# Designing a minibinder against ATP synthase subunit delta

A lone phenylalanine sits among leucines, alanines and many glutamates in the binding site on our target, ATP synthase subunit delta from Actinomycetota. What is said here about binding comes from predicted structures, and neither structures nor outcomes have been measured.

Target sequence, possibly a single domain: MSAVSTYAEALFGAAREKDELERVLDDLREFCRALRESEELALFFYGEQIPEREKRRAIEALTEGMSPLTTNFLKVLCDNRREEILEDVLRRYEEMVEDHLGRIEVEVVTATELSGEMQERIRERIARVLGGREVILRTSVDPEILGGAVFRFKDRLVDSSIRGRLEGLREAMLERGVV

Starting minibinder, 64 residues: MSRSGRSMEEAIAEVILFFAAALISMIRAAKERGDDEEASSLIEYMEDLIRNEPRFREAYEALQ

Predicted starting complex, target first:
């Protein structure tokens, strides 16, 4: 088992036990975003010359208000000098959370804003195609598309037969001129 | 994921201060031990950060 899998599975087990799967996911996304947005912070966090004690102090400051599981996980990574795998661990953890919850995030991109009524109709039809799974619908507007709709979803959560049914829904929406 | 009393940006700024303070302390400790090679290496590293990283430079200057 890879180090990435080892840390992700341990984090998933602990977060599931405390019913904090999504909280820890959101926390780690925020922390990793901070690392990407500040070069000085990244140099500190990933720096091999910085003692673990100083990194732990920094982690406490950066994770104020976050789950103690998030804070402890980041400290363990630094104690074991595994900072470099953080982004990969987050990616694996996210996959495990989404698989466990059985939900699918779908983005619908249209040339003009969808009404709330239309958004709910689309969400319901997608959920029906997916056998009653929870669907998180995101909408966005891109005036550069040619007046149709584009559906985006994570391929590894949707098999090819379900993908075909979703494409049929998209085509039906285009025929009726929904957008 | 509310942050009580301060923003993530404020937390980042605080950590960059920790970064500068830690390097200064490590350099002082290396000099006190007589480890001139470590002290020189850390000084060179810190000088490179001051030269290339504006927020680190600001944090360093604030500690002077």
């Amino acid at each position: 088992m890879s180090a990435v899998s080892t840390y992700a599975e341990a984090l998933f087990g602990a977060a599931r036990e405390k019913d904090e799967l999504e909280r820890v996911l959101d926390d780690l996304r925020e922390f990793c975003r901070a690392l990407r947005e500040s070069e000085e912070l990244a140099l500190f966090f990933y720096g091999e010359q910085i003692p673990e004690r100083e990194k732990r102090r920094a982690i406490e400051a950066l994770t104020e208000g976050m789950s103690p599981l998030t804070t402890n996980f980041l400290k363990v990574l630094c104690d074991n000098r595994r900072e470099e795998i953080l982004e990969d661990v987050l990616r694996r953890y996210e996959e495990m959370v989404e698989d466990h919850l059985g939900r699918i995030e779908v983005e619908v991109v249209t040339a003009t804003e969808l009404s709330g009524e239309m958004q709910e109709r689309i969400r319901e039809r997608i959920a029906r195609v997916l056998g009653g799974r929870e669907v998180i619908l995101r909408t966005s507007v891109d005036p550069e598309i040619l007046g149709g709709a584009v559906f985006r979803f994570k391929d590894r959560l949707v098999d090819s037969s379900i993908r075909g049914r979703l494409e049929g829904l998209r085509e039906a929406m285009l025929e009726r001129g929904v957008v | 994921m509310s942050r009580s009393g301060r923003s993530m940006e404020e937390a980042i700024a605080e950590v960059i201060l920790f970064f500068a303070a830690a390097l200064i302390s490590m350099i002082r400790a290396a000099k006190e031990r007589g480890d001139d090679e470590e002290a020189s290496s850390l000084i060179e590293y810190m000088e490179d950060l001051i030269r290339n990283e504006p927020r680190f430079r600001e944090a360093y200057e604030a500690l002077q």

The binder's first helix lies across that phenylalanine, Phe44, and the nearby target residues Leu41, Leu43, Ala58 and Leu62. Each mutant is made from the incumbent, the best design so far, and compared with it. Changes always refer to the binder.

## 1. P54H

P54H is computed to be unfavorable. Proline and histidine alike only graze the target's Glu40 from helix 3, so the contacts do not explain the result.

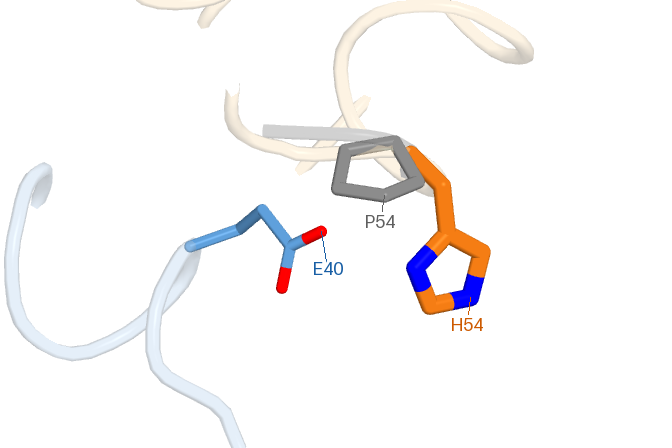
P54H near target Glu40, with the old side chain gray, the new one orange and the target blue. These views use one predicted model apiece and draw its polar contacts as dashes; some don't hold up in repeat predictions, and the text doesn't count them.

## 2. F18K/F19I

With F18K/F19I, the binder is far less likely to bind, by the model, and cannot be placed reliably. In helix 1, Phe18 had rested on the target's Arg57 and Ala58, and Phe19 on its Leu43, Phe44 and Ile50. Lysine brings positive charge toward an arginine and isoleucine covers less surface than a ring, so either could contribute.

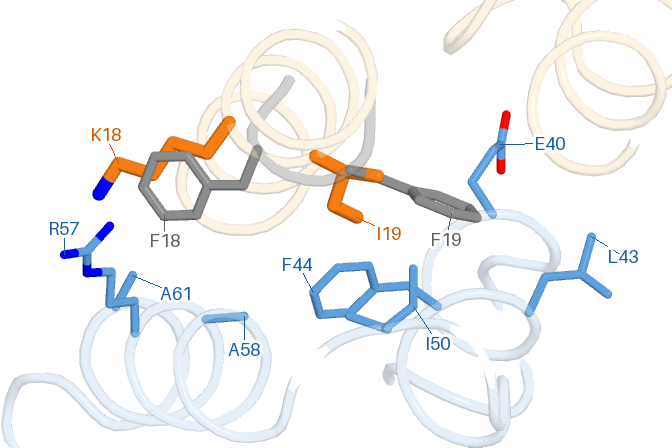
F18K/F19I with target Leu43, Phe44, Ile50, Arg57 and Ala58.

## 3. A22Q

The model finds A22Q less likely to bind. Ala22 in helix 1 touches the target's Glu54, and glutamine also reaches Pro51. The binder's Met26 trades Pro51 for the target's Gln49, while its Phe18 loses target Ala58 and its Arg6 loses a hydrogen bond to target Ala61. The longer side chain seems to unsettle its neighbors.

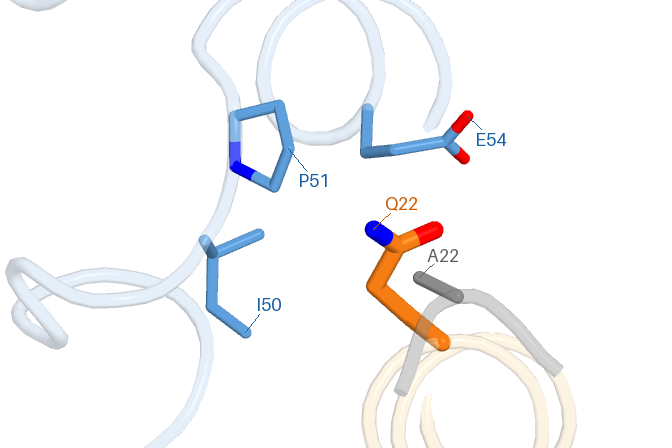
A22Q beside target Ile50, Pro51 and Glu54.

## 4. F19N

F19N is computed to be strongly unfavorable, leaving the binder's position uncertain. A small polar amide is probably a poor substitute for a ring against the target's greasy Leu43, Phe44 and Ile50. This time position 19 alone accounts for the loss.

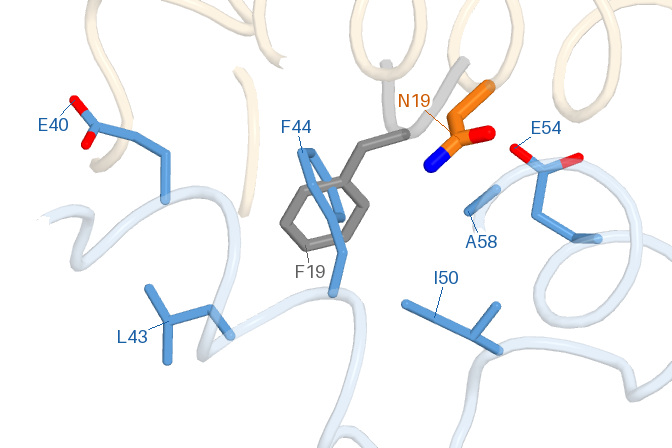
F19N facing target Leu43, Phe44 and Ile50.

## 5. I16Y/F18K

I16Y/F18K makes binding much less likely, by the model, and no dependable complex emerges. Ile16 in helix 1 had lain against the target's Glu40, where tyrosine may be too bulky. Lysine again faces the target's Arg57, and the two effects cannot be separated.

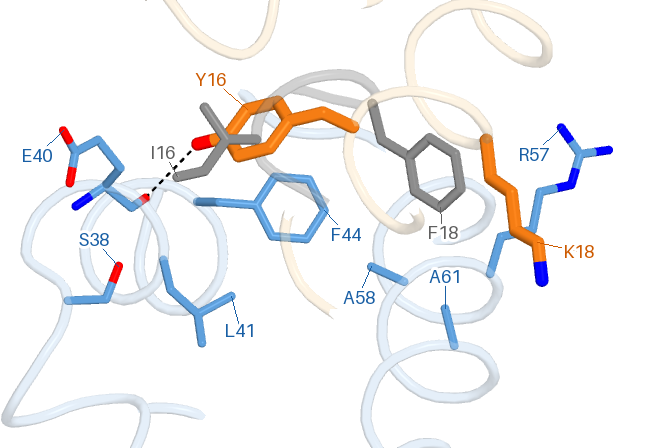
I16Y/F18K with target Glu40, Arg57 and Ala58.

## 6. M8N

For M8N the computed effect is very unfavorable, and the model cannot settle on a placement. Met8, early in helix 1, had reached the target's Glu30 and Ala34. Asparagine is shorter, more polar and less suited to a helix, any of which could matter.

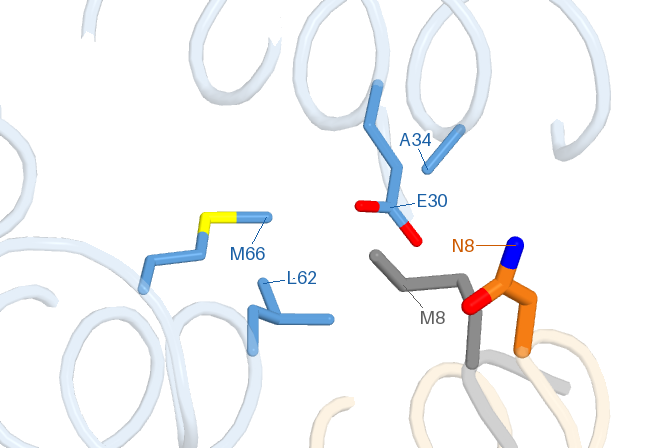
M8N laid onto the earlier design's pose, near target Glu30, Ala34 and Leu62.

## 7. V15S

V15S is far less likely to bind, by the model, and yields no trustworthy arrangement. Val15 in helix 1 nestles among the target's Leu41, Phe44, Ala58 and Leu62. Serine would underfill this hydrophobic pocket and bury a hydroxyl with no obvious partner.

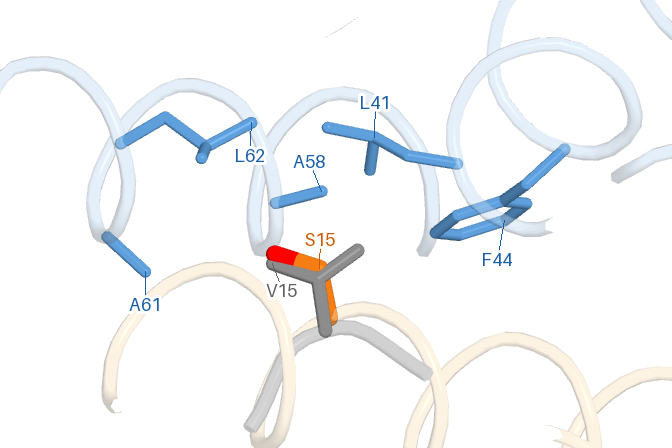
V15S among target Leu41, Phe44, Ala58 and Leu62.

## 8. F18M

F18M is computed to be strongly favorable and becomes the incumbent. Methionine touches the same target residues as phenylalanine, Arg57 and Ala58, so the contacts alone do not explain the gain. A flexible, uncharged chain may fit that surface more closely than a rigid ring.

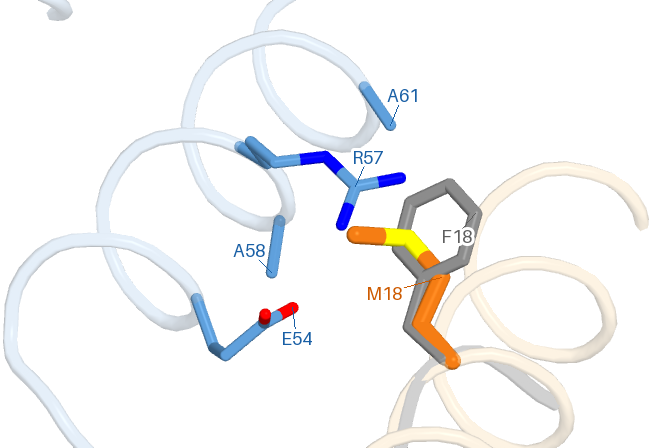
F18M against target Arg57 and Ala58.

## 9. A11I/Y45H

By the model, A11I/Y45H is much less likely to bind. In helix 1, isoleucine keeps alanine's contact with target Leu62 and adds Ala61. In helix 2, histidine hydrogen-bonds to target Gln49, which tyrosine had leaned against. The binder's Arg3 gains contact with target Glu64, but its Met8 loses target Ala34. Crowding at position 11 is possible, though neither change is tested alone.

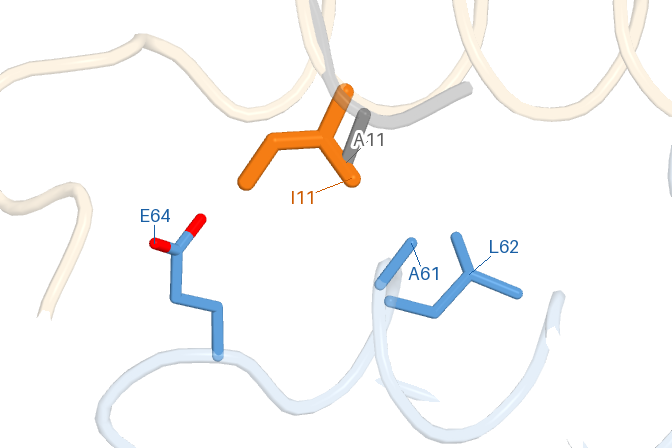
A11I near target Ala61, Leu62 and Glu64.

## 10. I12G

The computed effect of I12G is sharply unfavorable. Ile12 in helix 1 sits against the target's Leu41, whereas glycine only brushes Leu41 and Leu62, and the binder shifts. Removing the side chain probably leaves a gap and loosens the helix.

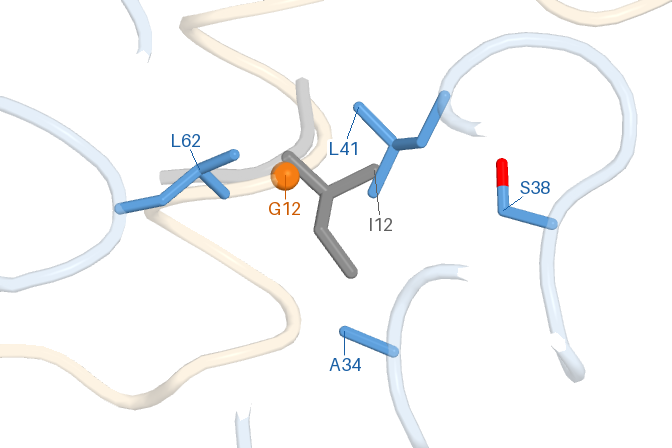
I12G with target Ala34, Leu41 and Leu62.

## 11. V15D

V15D leaves the binder far less likely to bind, by the model, with no clear placement. Aspartate would have to shed water to put its charge in valine's nonpolar pocket, a likely reason for the loss.

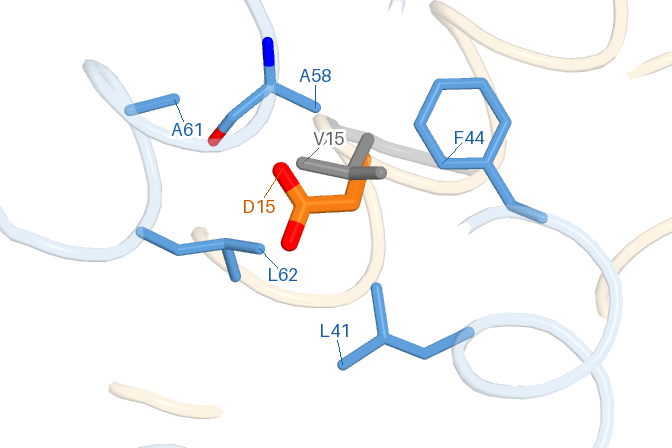
V15D laid onto the earlier design's pose, among target Leu41, Phe44, Ala58 and Leu62.

## 12. V15W/M18V

V15W/M18V is computed to be highly unfavorable, and the predicted complex is unreliable. Tryptophan may overfill valine's pocket, while valine at 18 may fall short of the target's Arg57 and Ala58. Either could be responsible.

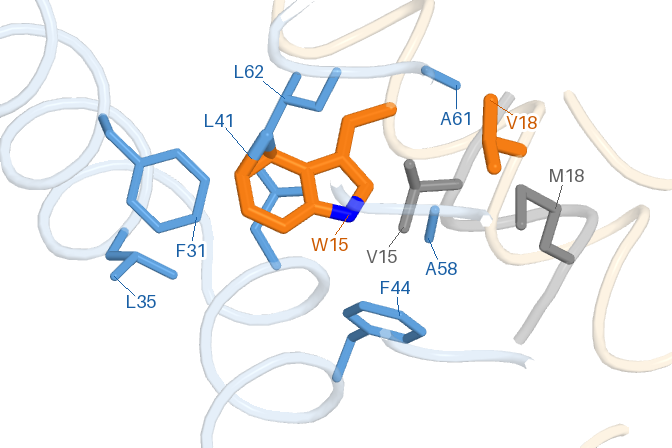
V15W/M18V with target Leu41, Phe44, Ala58 and Leu62.

## 13. L23G

The model makes L23G much less likely to bind. Leu23 only skims the target's Ile50, and glycine makes no lasting contact. So small a loss hardly explains the outcome, and glycine may instead weaken helix 1 or the binder's own core.

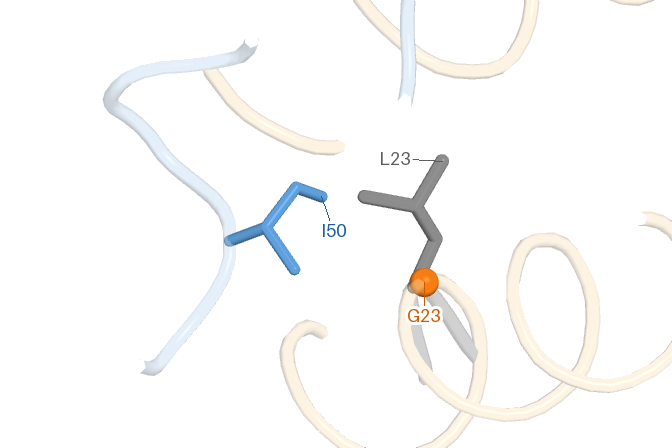
L23G near target Ile50.

## 14. V15M

V15M, too, is computed to be very unfavorable, with the binder's position unresolved. Methionine is nonpolar like valine, but longer and unbranched. Together with the other mutants at 15, this suggests that the pocket around target Phe44 selects for shape as well as hydrophobicity.

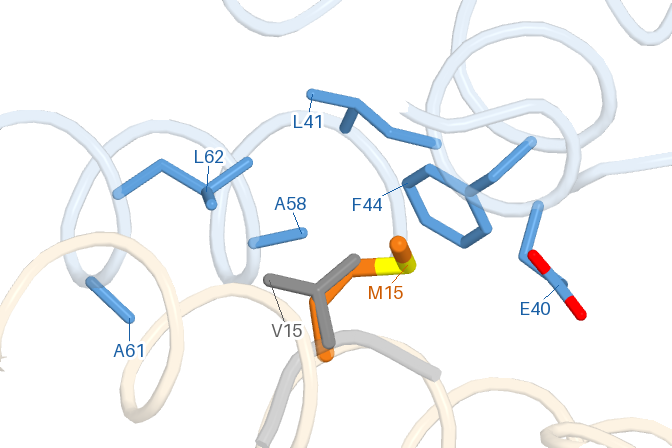
V15M among target Leu41, Phe44, Ala58 and Leu62.

## 15. A22T/E53K

A22T/E53K is more likely to bind, by the model, and takes over as the incumbent. Threonine, more compact than glutamine, keeps alanine's contact with target Glu54. In the loop before helix 3, Glu53 had put negative charge beside the target's Glu39 and Glu40. Lysine forms a salt bridge with Glu39 and still lies against the target's Glu40 and Leu43. Replacing repulsion with attraction is a plausible explanation, but the gain belongs to the pair.

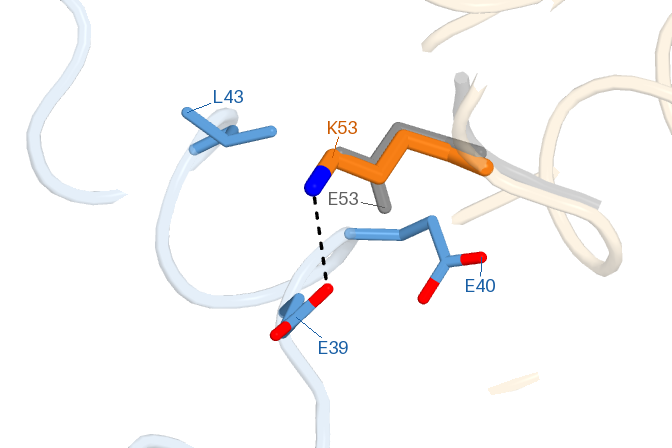
E53K beside target Glu39, Glu40 and Leu43.

## 16. R3Y

R3Y is computed to be roughly neutral, so the incumbent stays. From the binder's opening loop, Arg3 hydrogen-bonds to the backbone of target Ala61, Leu62 and Glu64, while tyrosine holds no steady contact. Bonds from a flexible, water-exposed tail may be worth little.

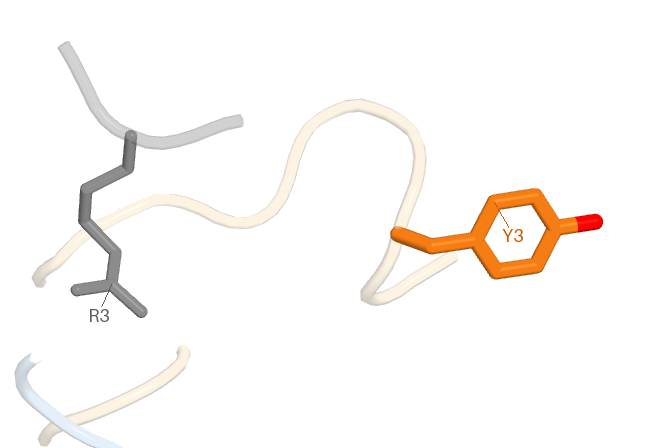
R3Y, with the old binder laid onto the new pose and no target residue close enough to draw.

## 17. R55T

R55T is about as likely to bind as the incumbent, by the model, and is not kept. Both side chains rest on the target's Glu40 from helix 3. The hydrogen bond to Glu40 comes from the binder's backbone, which probably explains why it survives the swap.

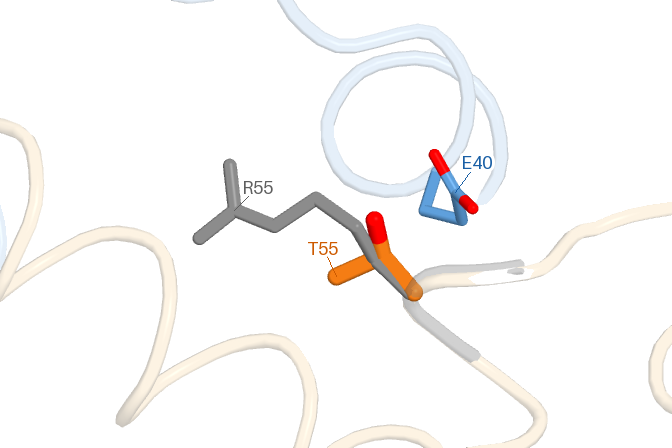
R55T next to target Glu40.

## 18. E14K/R55E

The computed effect of E14K/R55E is close to neutral, and the incumbent stands. Glu14 in helix 1 grazes target Ala61, whereas lysine has no stable contact. Glu55 retains the backbone hydrogen bond to target Glu40 despite their like charges, and the binder's Arg6 loses its bond to Ala61. Both positions seem tolerant, though opposing effects could cancel.

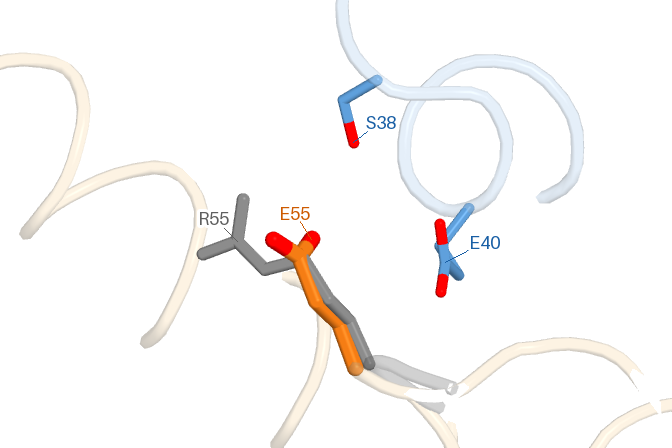
R55E near target Ser38 and Glu40.

## The final design

The best design carries F18M/A22T/E53K. By the model, it is far more likely to bind than the start, and its interface is predicted with confidence.

Final sequence: MSRSGRSMEEAIAEVILMFAATLISMIRAAKERGDDEEASSLIEYMEDLIRNKPRFREAYEALQ

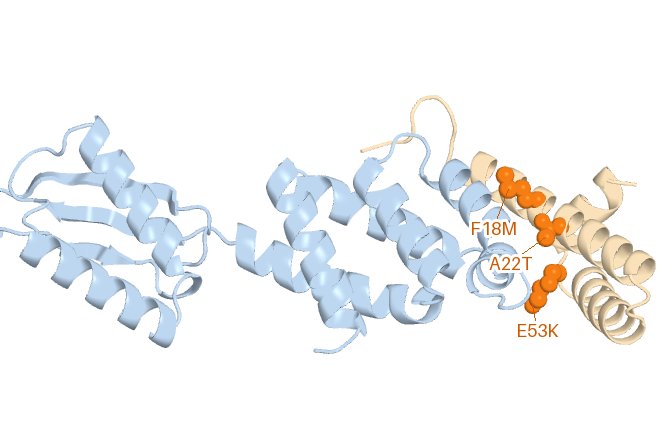
The final complex, with the target pale blue, the binder pale orange and the side chains that differ from the start as orange spheres.

## What this target wants

The predictions favor a binder whose first helix presents a well-fitted nonpolar face. Compact Val15 fills the pocket of target Leu41, Phe44, Ala58 and Leu62, and Phe19 covers the target's Leu43, Phe44 and Ile50. Met8 and Ile12 extend that face, and position 18 does better with flexible methionine than with phenylalanine against target Arg57 and Ala58.

At the edges, the predictions favor threonine at 22 together with lysine at 53, which meets the target's acidic Glu39 and Glu40. Leu23 and Pro54 are worth keeping despite their slight contacts, while the side chains at 3 and 55 appear freer to vary.

They disfavor polar side chains at 8, 15 and 19, longer ones at 15, glutamine at 22 and glycine at 12 or 23. Lysine at 18 and extra bulk at 11 or 16 are also suspect, though each appears only alongside another change.